The target is a chemotaxis phosphatase CheX-like domain-containing protein from a Betaproteobacteria bacterium.

Target sequence: MIQSHEIEARLSGVWEALARESREFRLVLDVQPSPVSDGERRIVLPVGLDDPSHRAGVALVISHEDAETLASVMFDLAPAALEQSDIDDACAEACNVFSGCLVEYLPSGYLADIGLPEAMALEGYRKVSLASGVKALFEASQHDRRLAVILFDPMSGFRPGEVA

Starting minibinder sequence: VDFSKYPAANDPLLRQAVESRAAFDIKALRKRGDGVAERNYDRILEAVYRRYDAEELAALVDESALDLEVFREVLRELFGDEEALFR

A model of the two together, with the target as the first chain:
């Protein structure tokens, strides 16, 4: 069984590898519905059991500034050369990599059906976050730059392909 | 190409990690002006599965070390000159 400090270290290591920047992820113990705004990107990756009525998910919530930095490093391109789809692709790949750290926190049956990371519109994400059980929230936010990785179990309100 | 003979390709979690990163890195190369990798995606992916066993790939994924440098080593083996990919 992986302990929370081990997951914190793995998530921090992922960010440093992808963005070449040190950020310290910490488990948030007093989880409340967090405010979400258009100043952030939201990527969700569904993880399911063979039972289609039960689903978990991993979310990445990331400020536009951090998303740009991430994409710039991952593509090895100056920020001015990035298109928005490049930033979306980097965030999706980062969500996929972060999910590898969190799926070991789930019972092994959850690995039977791993979906694709999808960007989610603000209103859709609010619905998911309110309807879902937050099993873990790891945050490495700095000032106005939100950076969080959330494990939902169960994840409810998710509809694949729902986009703003 | 038939990937079923490679144990890592039969592990859904590992396959998704490897193939997602490969697709991303190929897009990165294309944005830098090189379409050779895109035209050879299946050959490159098979070379990755051949070069690294499932335990090695899992370790690369766990360490976030499955990146463009792994991809460049494979490309060097296939084409003999990584620099051709940036033309």
């Amino acid at each position: 069984m992986i302990q929370s400090h081990e997951i914190e270290a793995r998530l921090s290591g992922v960010w440093e590898a992808l963005a070449r920047e040190s950020r310290e992820f910490r488990l948030v113990l007093d989880v409340q519905p967090s405010p979400v705004s258009d100043g952030e990107r939201r990527i969700v990756l569904p993880v399911g059991l063979d039972d289609p009525s039960h689903r978990a998910g991993v979310a990445l919530v990331i400020s536009h500034e951090d998303a740009e930095t991430l994409a710039s490093v991952m593509f090895d391109l100056a920020p001015a050369a990035l298109e928005q789809s490049d930033i979306d692709d980097a965030c999706a790949e980062a969500c996929n990599v972060f999910s590898g750290c969190l799926v070991e926190y789930l019972p092994s049956g959850y690995l039977a059906d791993i979906g694709l990371p999808e960007a989610m519109a603000l209103e859709g994400y609010r619905k998911v976050s309110l309807a879902s059980g937050v099993k873990a929230l790891f945050e490495a936010s700095q000032h106005d730059r939100r950076l969080a990785v959330i494990l939902f179990d169960p994840m409810s309100g998710f509809r694949p392909g729902e986009v703003a | 190409v038939d990937f079923s003979k490679y144990p890592a390709a039969n592990d859904p979690l590992l396959r998704q990690a490897v193939e997602s990163r490969a697709a991303f890195d190929i897009k990165a190369l294309r944005k830098r002006g090189d379409g050779v990798a895109e035209r050879n995606y299946d050959r490159i992916l098979e070379a990755v599965y051949r070069r690294y066993d499932a335990e090695e790939l899992a370790a690369l994924v766990d360490e976030s070390a499955l990146d463009l440098e792994v991809f460049r080593e494979v490309l060097r083996e296939l084409f003999g000159d990584e620099e051709a990919l940036f033309r």

All structures and binding outcomes here are computed predictions, and none has been checked by experiment.

## Step 1: Gln16Arg

Gln16Arg registers as a possible gain in predicted affinity. In the binder's first helix, Gln16 hydrogen bonds to the target's Asn96 and the backbone of Gly115, and rests against Ile114. Arginine keeps all this and adds a hydrogen bond to the Ile114 backbone, plausibly because its long side chain is rich in donors.

Elsewhere, binder Arg72 gains a salt bridge to target Asp76, while binder Asp62 loses one to target Arg10, so the benefit may not be purely local. The variant becomes the working design.

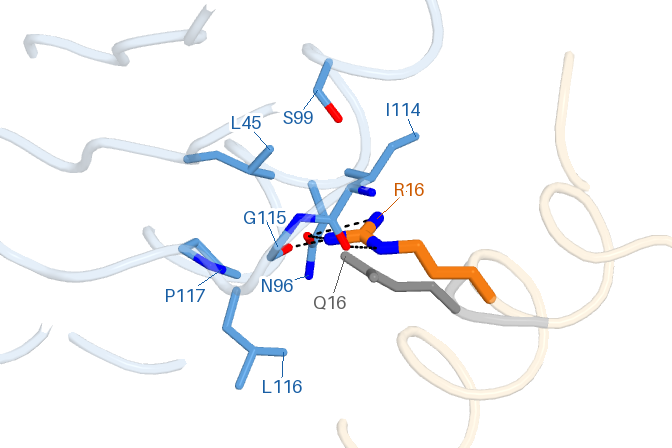
Gln16Arg near target Asn96, Ile114 and Gly115, with the old side chain in gray, the new one in orange and target residues in blue. In every panel, a dashed line is a polar contact in that particular model; the text goes by what most predictions agree on, which may be fewer bonds.

## Step 2: Ser20Asn

For Ser20Asn, the predicted effect on binding is about neutral. Ser20, a turn further along the first helix, hydrogen bonds to the target's Glu93 and Asn96, whereas asparagine only grazes them. These particular bonds therefore seem dispensable, at least when another fairly small polar residue fills the space. The working design keeps serine.

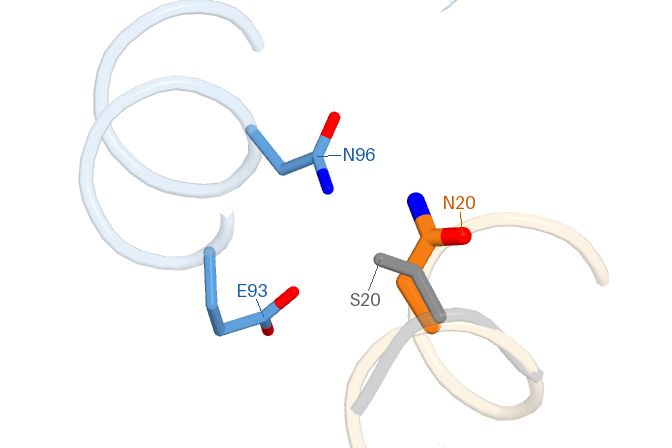
Ser20Asn beside target Glu93 and Asn96.

## Step 3: Arg21Val

Relative to the working design, Arg21Val is predicted to strongly disfavor complex formation. Arg21, also in the first helix, lies against the target's Glu93. With valine, the binder has no reliable modelled placement on the target. A short, branched side chain probably cannot cover the same surface, and it offers no positive charge near the glutamate. Arg21 stays.

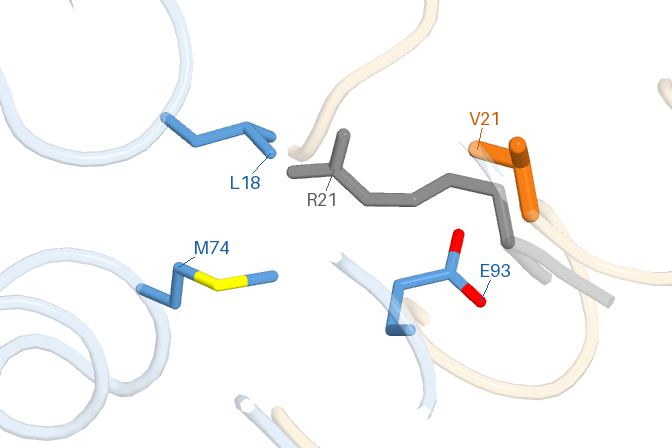
Position 21 in Arg21Val, with target Leu18, Met74 and Glu93.

## Step 4: Arg72Val

After Arg72Val, predicted binding is essentially unaltered. Arg72, in the binder's fourth helix, forms a salt bridge with Asp76 in a target loop. Valine makes no lasting contact, and binder Arg32 also loses its hydrogen bond to the Asp76 backbone. Arg72's salt bridge thus appears expendable in this design, but the mutation brings no advantage and is not kept.

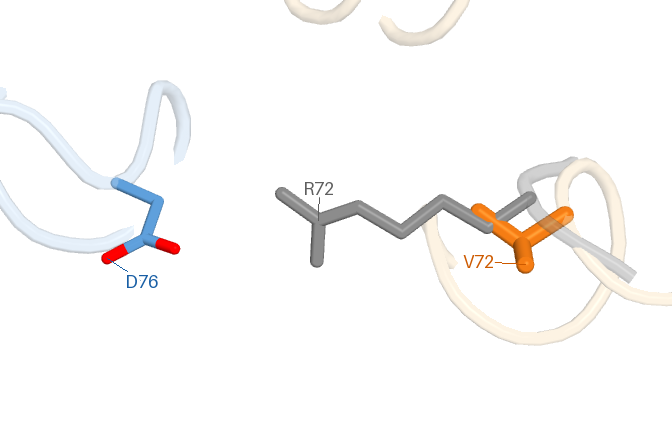
Arg72Val and target Asp76.

## Step 5: Ser20Ala

The Ser20Ala variant is expected to associate far less readily than the working design. Alanine removes the hydroxyl that bonds to the target's Glu93 and Asn96, and no dependable binding pose emerges. Lost hydrogen bonds cannot be the whole explanation, since asparagine is tolerated with little contact. The site may need a polar group facing these polar target residues. Serine is retained.

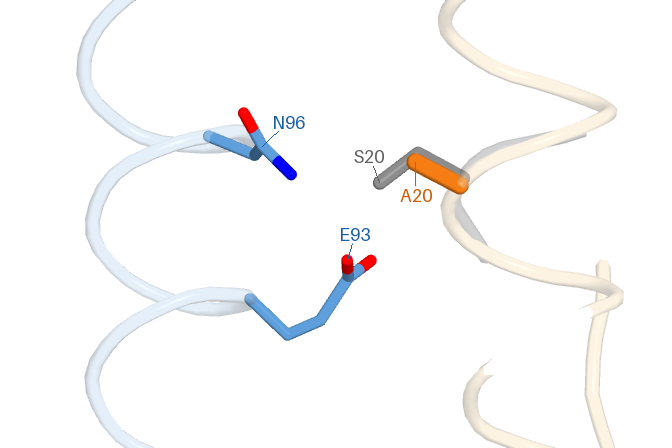
Ser20Ala next to target Glu93 and Asn96.

## Step 6: Lys27Asp

Lys27Asp signals a possible large loss of predicted affinity. Lys27 reaches from the binder's first helix to form a salt bridge with the target's Asp89. Aspartate shortens the side chain and reverses its charge, leaving the modelled complex uncertain. An attraction has probably become a repulsion, and the working design keeps lysine.

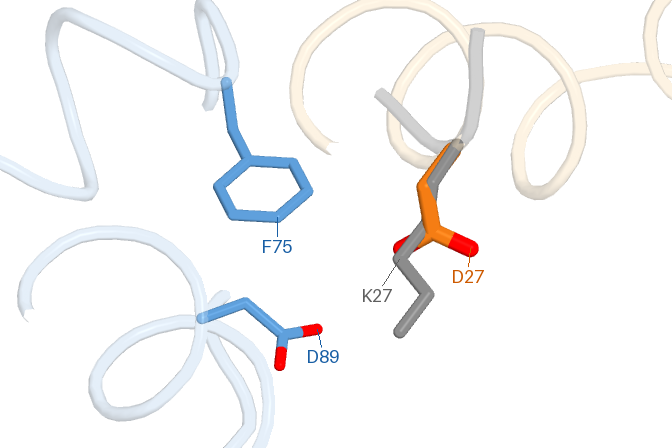
The Lys27Asp variant laid onto the earlier design's pose, with target Phe75 and Asp89.

## Step 7: Leu13Ala

Looking at Leu13Ala, the computed verdict on binding is unfavorable. Leu13, early in the binder's first helix, nestles against Leu111 and Ile114 in a target loop. Alanine holds no consistent contact with the target. Its methyl group is presumably too short to bury this hydrophobic patch, so leucine stays.

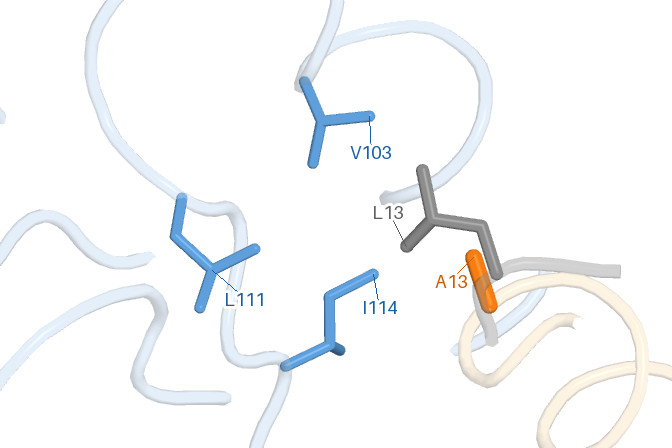
Leu13Ala facing target Val103, Leu111 and Ile114.

## Step 8: Lys31Leu

Compared with the working design, Lys31Leu seems in the prediction to make complex formation much less favorable. Lys31, late in the first helix, packs against the target's Phe75, Leu77 and Asp86 and forms salt bridges with Glu83 and Asp86. The leucine variant cannot be placed with confidence.

Lysine suits a mixed site like this because its hydrocarbon stem can cover nonpolar groups while its tip pairs with acids. Leucine supplies only the nonpolar part, which likely explains the loss. Lys31 remains.

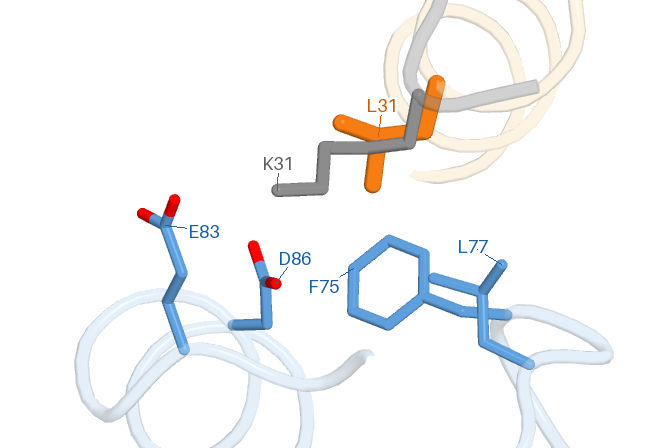
Lys31Leu among target Phe75, Leu77, Glu83 and Asp86.

## Step 9: Arg21Asn

Following Arg21Asn, predicted binding is sharply reduced. Arginine's packing against target Glu93 again gives way to an unresolved binding pose. Since polar asparagine fares as poorly as nonpolar valine, polarity alone seems insufficient. Both lack arginine's length and charge, and these mutations cannot tell us which matters more. The working design is unchanged.

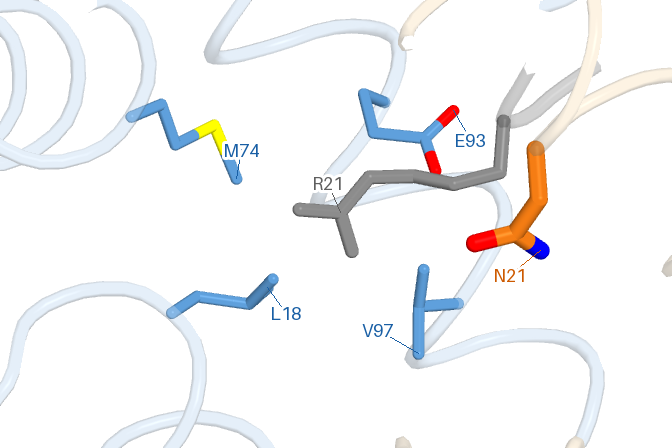
Arg21Asn with target Leu18, Met74, Glu93 and Val97.

## Step 10: Arg32His

The Arg32His variant is predicted to associate more readily than the working design. Arg32, toward the end of the first helix, forms a salt bridge with target Asp76 and hydrogen bonds to its backbone. Histidine gives up the salt bridge, but bonds to the backbones of both Phe75 and Asp76 and packs against Asp76 and Leu77.

A compact ring that fits closely along this target loop appears to be worth more than the charge pair. His32 joins Arg16 in the working design.

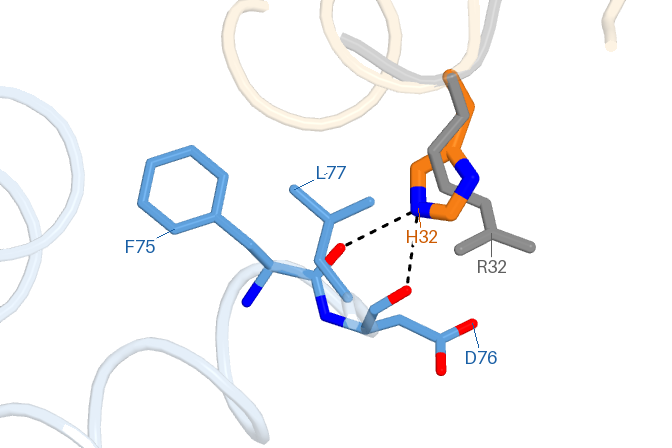
Arg32His alongside target Phe75, Asp76 and Leu77.

## Step 11: Arg72Glu

Arg72Glu points to a possible drop in predicted affinity. The salt bridge to target Asp76 disappears, glutamate finds no stable partner, and binder His32 loses its packing against target Leu77. Negative charge near Asp76 may contribute. The salt bridge could also matter more now that position 32 no longer supplies one, as valine was tolerated while Arg32 was present. Arg72 is kept.

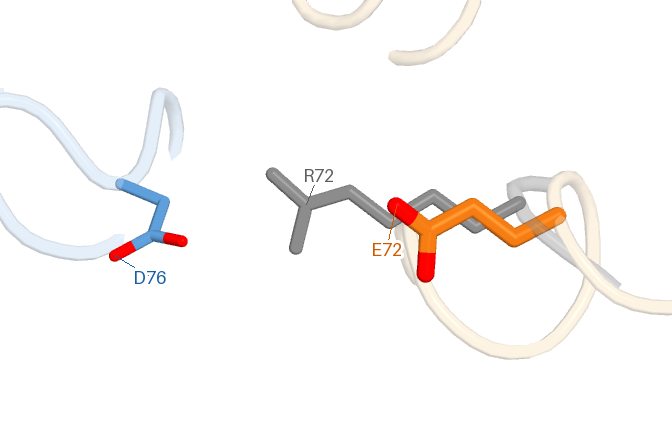
Arg72Glu near target Asp76.

## Step 12: Ser64Ala

For Ser64Ala, the predicted verdict on binding is favorable. Ser64 sits in a binder loop and only brushes the target's Val14, Ala17, Leu18 and Val97. Alanine settles against Val14 and Leu18 on a target helix. Removing a hydroxyl from these nonpolar surroundings probably allows a closer fit without the cost of burying a polar group.

The same substitution is costly at binder position 20, where the target partners are polar. Here it is carried forward, and the working design now holds Arg16, His32 and Ala64.

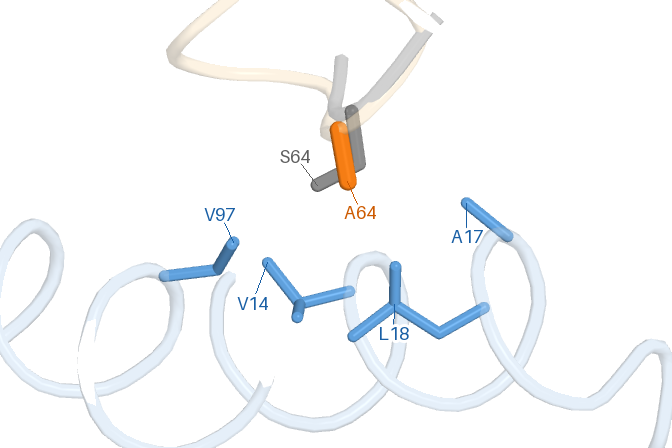
Ser64Ala opposite target Val14, Ala17, Leu18 and Val97.

## Step 13: Phe24Gln

Against the working design, Phe24Gln is predicted to greatly disfavor complex formation. Phe24, in the middle of the first helix, packs against the target's Met74, Phe75, Asp89, Ala90 and Glu93. With glutamine, no convincing bound arrangement is found. The broad aromatic ring likely acts as an anchor that a flexible polar chain cannot replace. Phenylalanine stays.

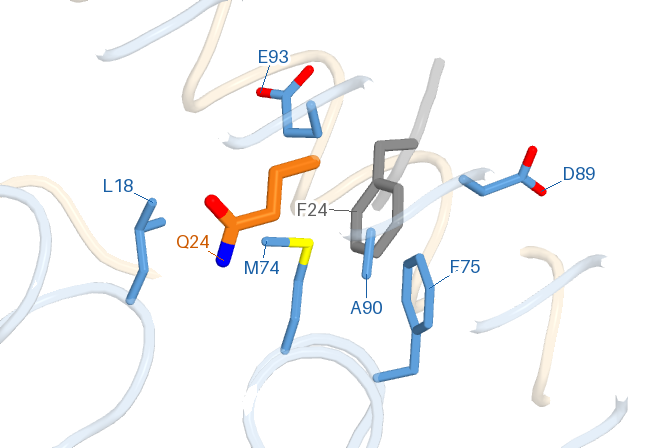
Phe24Gln amid target Met74, Phe75, Asp89, Ala90 and Glu93.

## Step 14: Ala28Val

With Ala28Val, predicted binding is reduced. Both residues contact target Phe75 from the first helix. Binder Lys27 gains packing against target Asp89, but binder Arg72 loses its salt bridge to target Asp76. The contacts do not settle the cause. Valine's branched bulk may shift the fit, and it is also less suited to helices than alanine. Ala28 is retained.

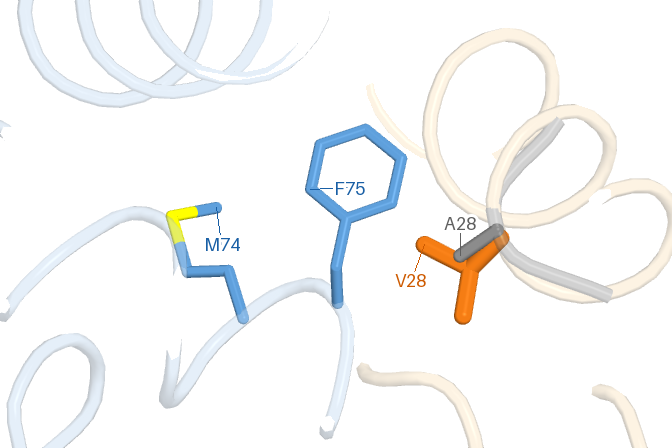
Ala28Val beside target Met74 and Phe75.

## Step 15: Arg72Met

The Arg72Met variant is expected to associate less readily than the working design. Methionine has no persistent target contact in place of the Asp76 salt bridge, and binder Lys31 loses its packing against target Asp86.

Methionine is uncharged, so repulsion cannot explain every loss at this position. Both unfavorable replacements come after Arg32His, which fits a greater reliance on Arg72 once His32 is present, although valine is untested in that setting. Arginine stays.

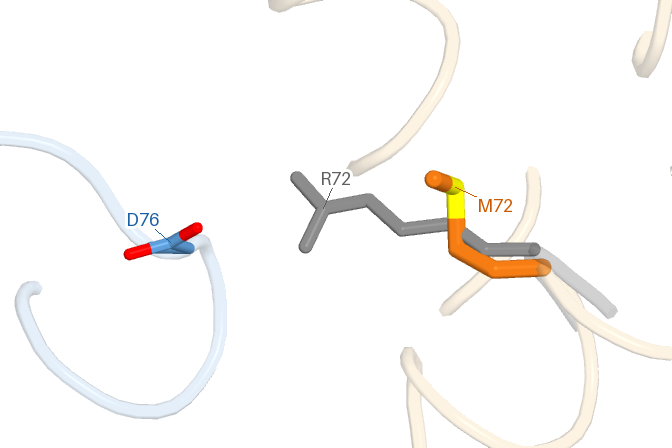
Arg72Met and target Asp76.

## Step 16: Ser20Tyr

Ser20Tyr registers as a possible steep fall in predicted affinity. Serine's hydrogen bonds to target Glu93 and Asn96 are lost, and tyrosine leans on target Leu116 instead. Binder Lys27 gains a salt bridge to target Asp86, which evidently does not compensate.

Tyrosine has a hydroxyl, but carries it on a ring that is probably too large for the site. Taken with asparagine and alanine, this suggests a need for both modest size and polarity. The working design keeps Ser20.

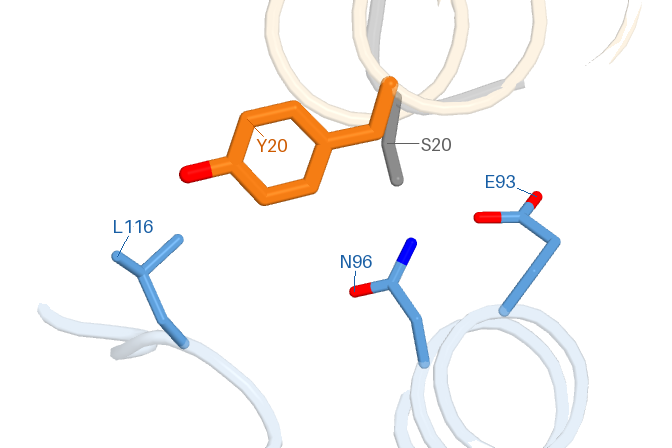
Ser20Tyr with target Glu93, Asn96 and Leu116.

## Step 17: Arg16Ile

Looking at Arg16Ile, the computed effect on binding is unfavorable. Arg16 hydrogen bonds to target Asn96 and the Gly115 backbone while lying against Ile114. Isoleucine maintains none of these contacts, and binder Ala64 loses its packing against target Val14. Despite the neighboring Ile114, the site seems to call for reach and hydrogen bonding more than hydrophobic bulk. The mutation is not kept.

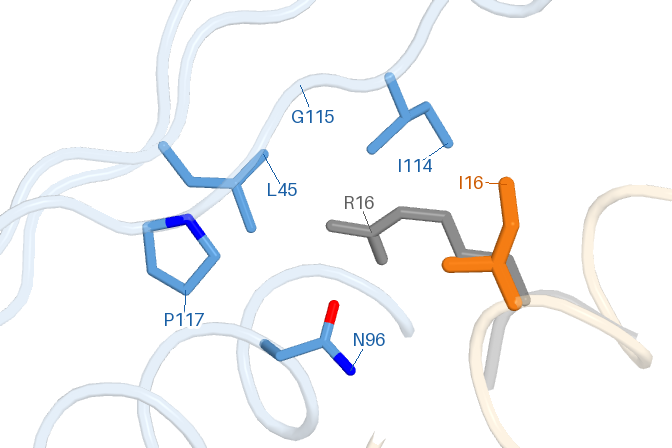
Arg16Ile near target Asn96, Ile114 and Gly115.

## Step 18: Arg16Val

Relative to the working design, Arg16Val is predicted to disfavor complex formation. Like isoleucine, valine fails to keep arginine's contacts with target Asn96, Ile114 and Gly115. Glutamine and arginine both engage these residues, supporting the inference that the position needs a long side chain with a polar end. Arg16 remains.

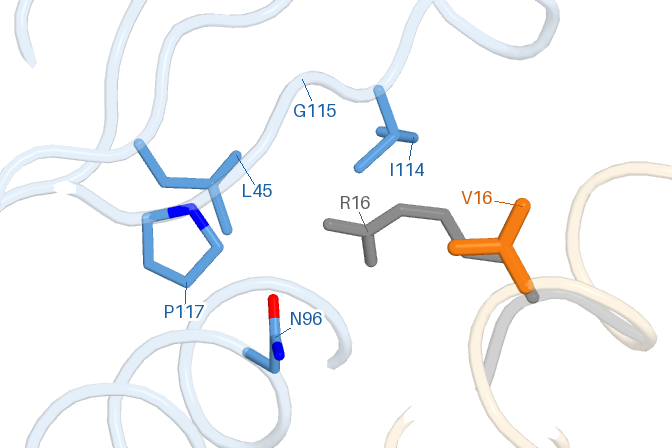
Arg16Val facing target Asn96, Ile114 and Gly115.

## What the target wants from a binder

The best design overall comes from step 12 and combines Gln16Arg, Arg32His and Ser64Ala. Its modelled interface is confident, and its predicted binding is far better than that of the starting design.

Final sequence: VDFSKYPAANDPLLRRAVESRAAFDIKALRKHGDGVAERNYDRILEAVYRRYDAEELAALVDEAALDLEVFREVLRELFGDEEALFR

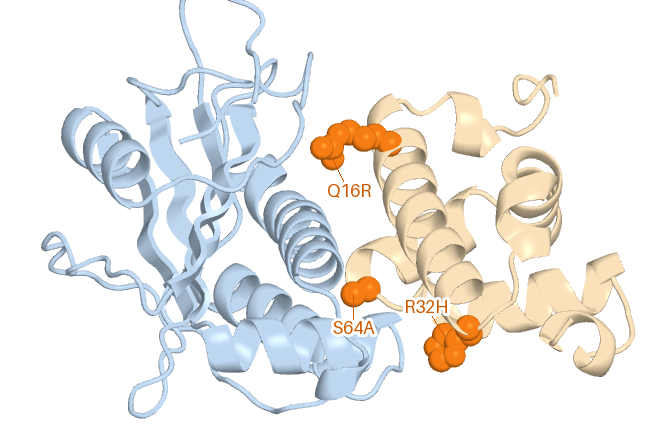
The whole final complex, with the target in pale blue, the binder in pale orange and the side chains that differ from the start as orange spheres.

The binder's first helix carries most of the interface. For packing, the predictions favor an aromatic anchor at binder position 24 against target Met74, Phe75 and Ala90, a leucine-sized hydrophobe at 13 against Leu111 and Ile114, and a small alanine at 28 against Phe75. Outside this helix, they favor alanine at 64 against the target's Val14 and Leu18.

Facing the target's acids, the predictions favor long, positively charged binder residues: Arg21 by Glu93, Lys27 by Asp89, and Lys31 by Glu83 and Asp86. Hydrogen bonding is best served by arginine at binder position 16, a small polar residue at 20, and histidine at 32, with Arg72 retained to pair with target Asp76. Binder Asp62 pairs with target Arg10 in the final model, and binder Glu69 sits near the like-charged Asp76, but neither position is tested.

The predictions weigh most heavily against shortening and neutralizing binder Arg21 or Lys31, reversing the charge of Lys27, replacing Phe24 with a flexible polar residue, and making position 20 nonpolar or bulky. They also disfavor trimming Leu13, enlarging Ala28 to valine, putting branched hydrophobes at 16, and using glutamate or methionine at 72.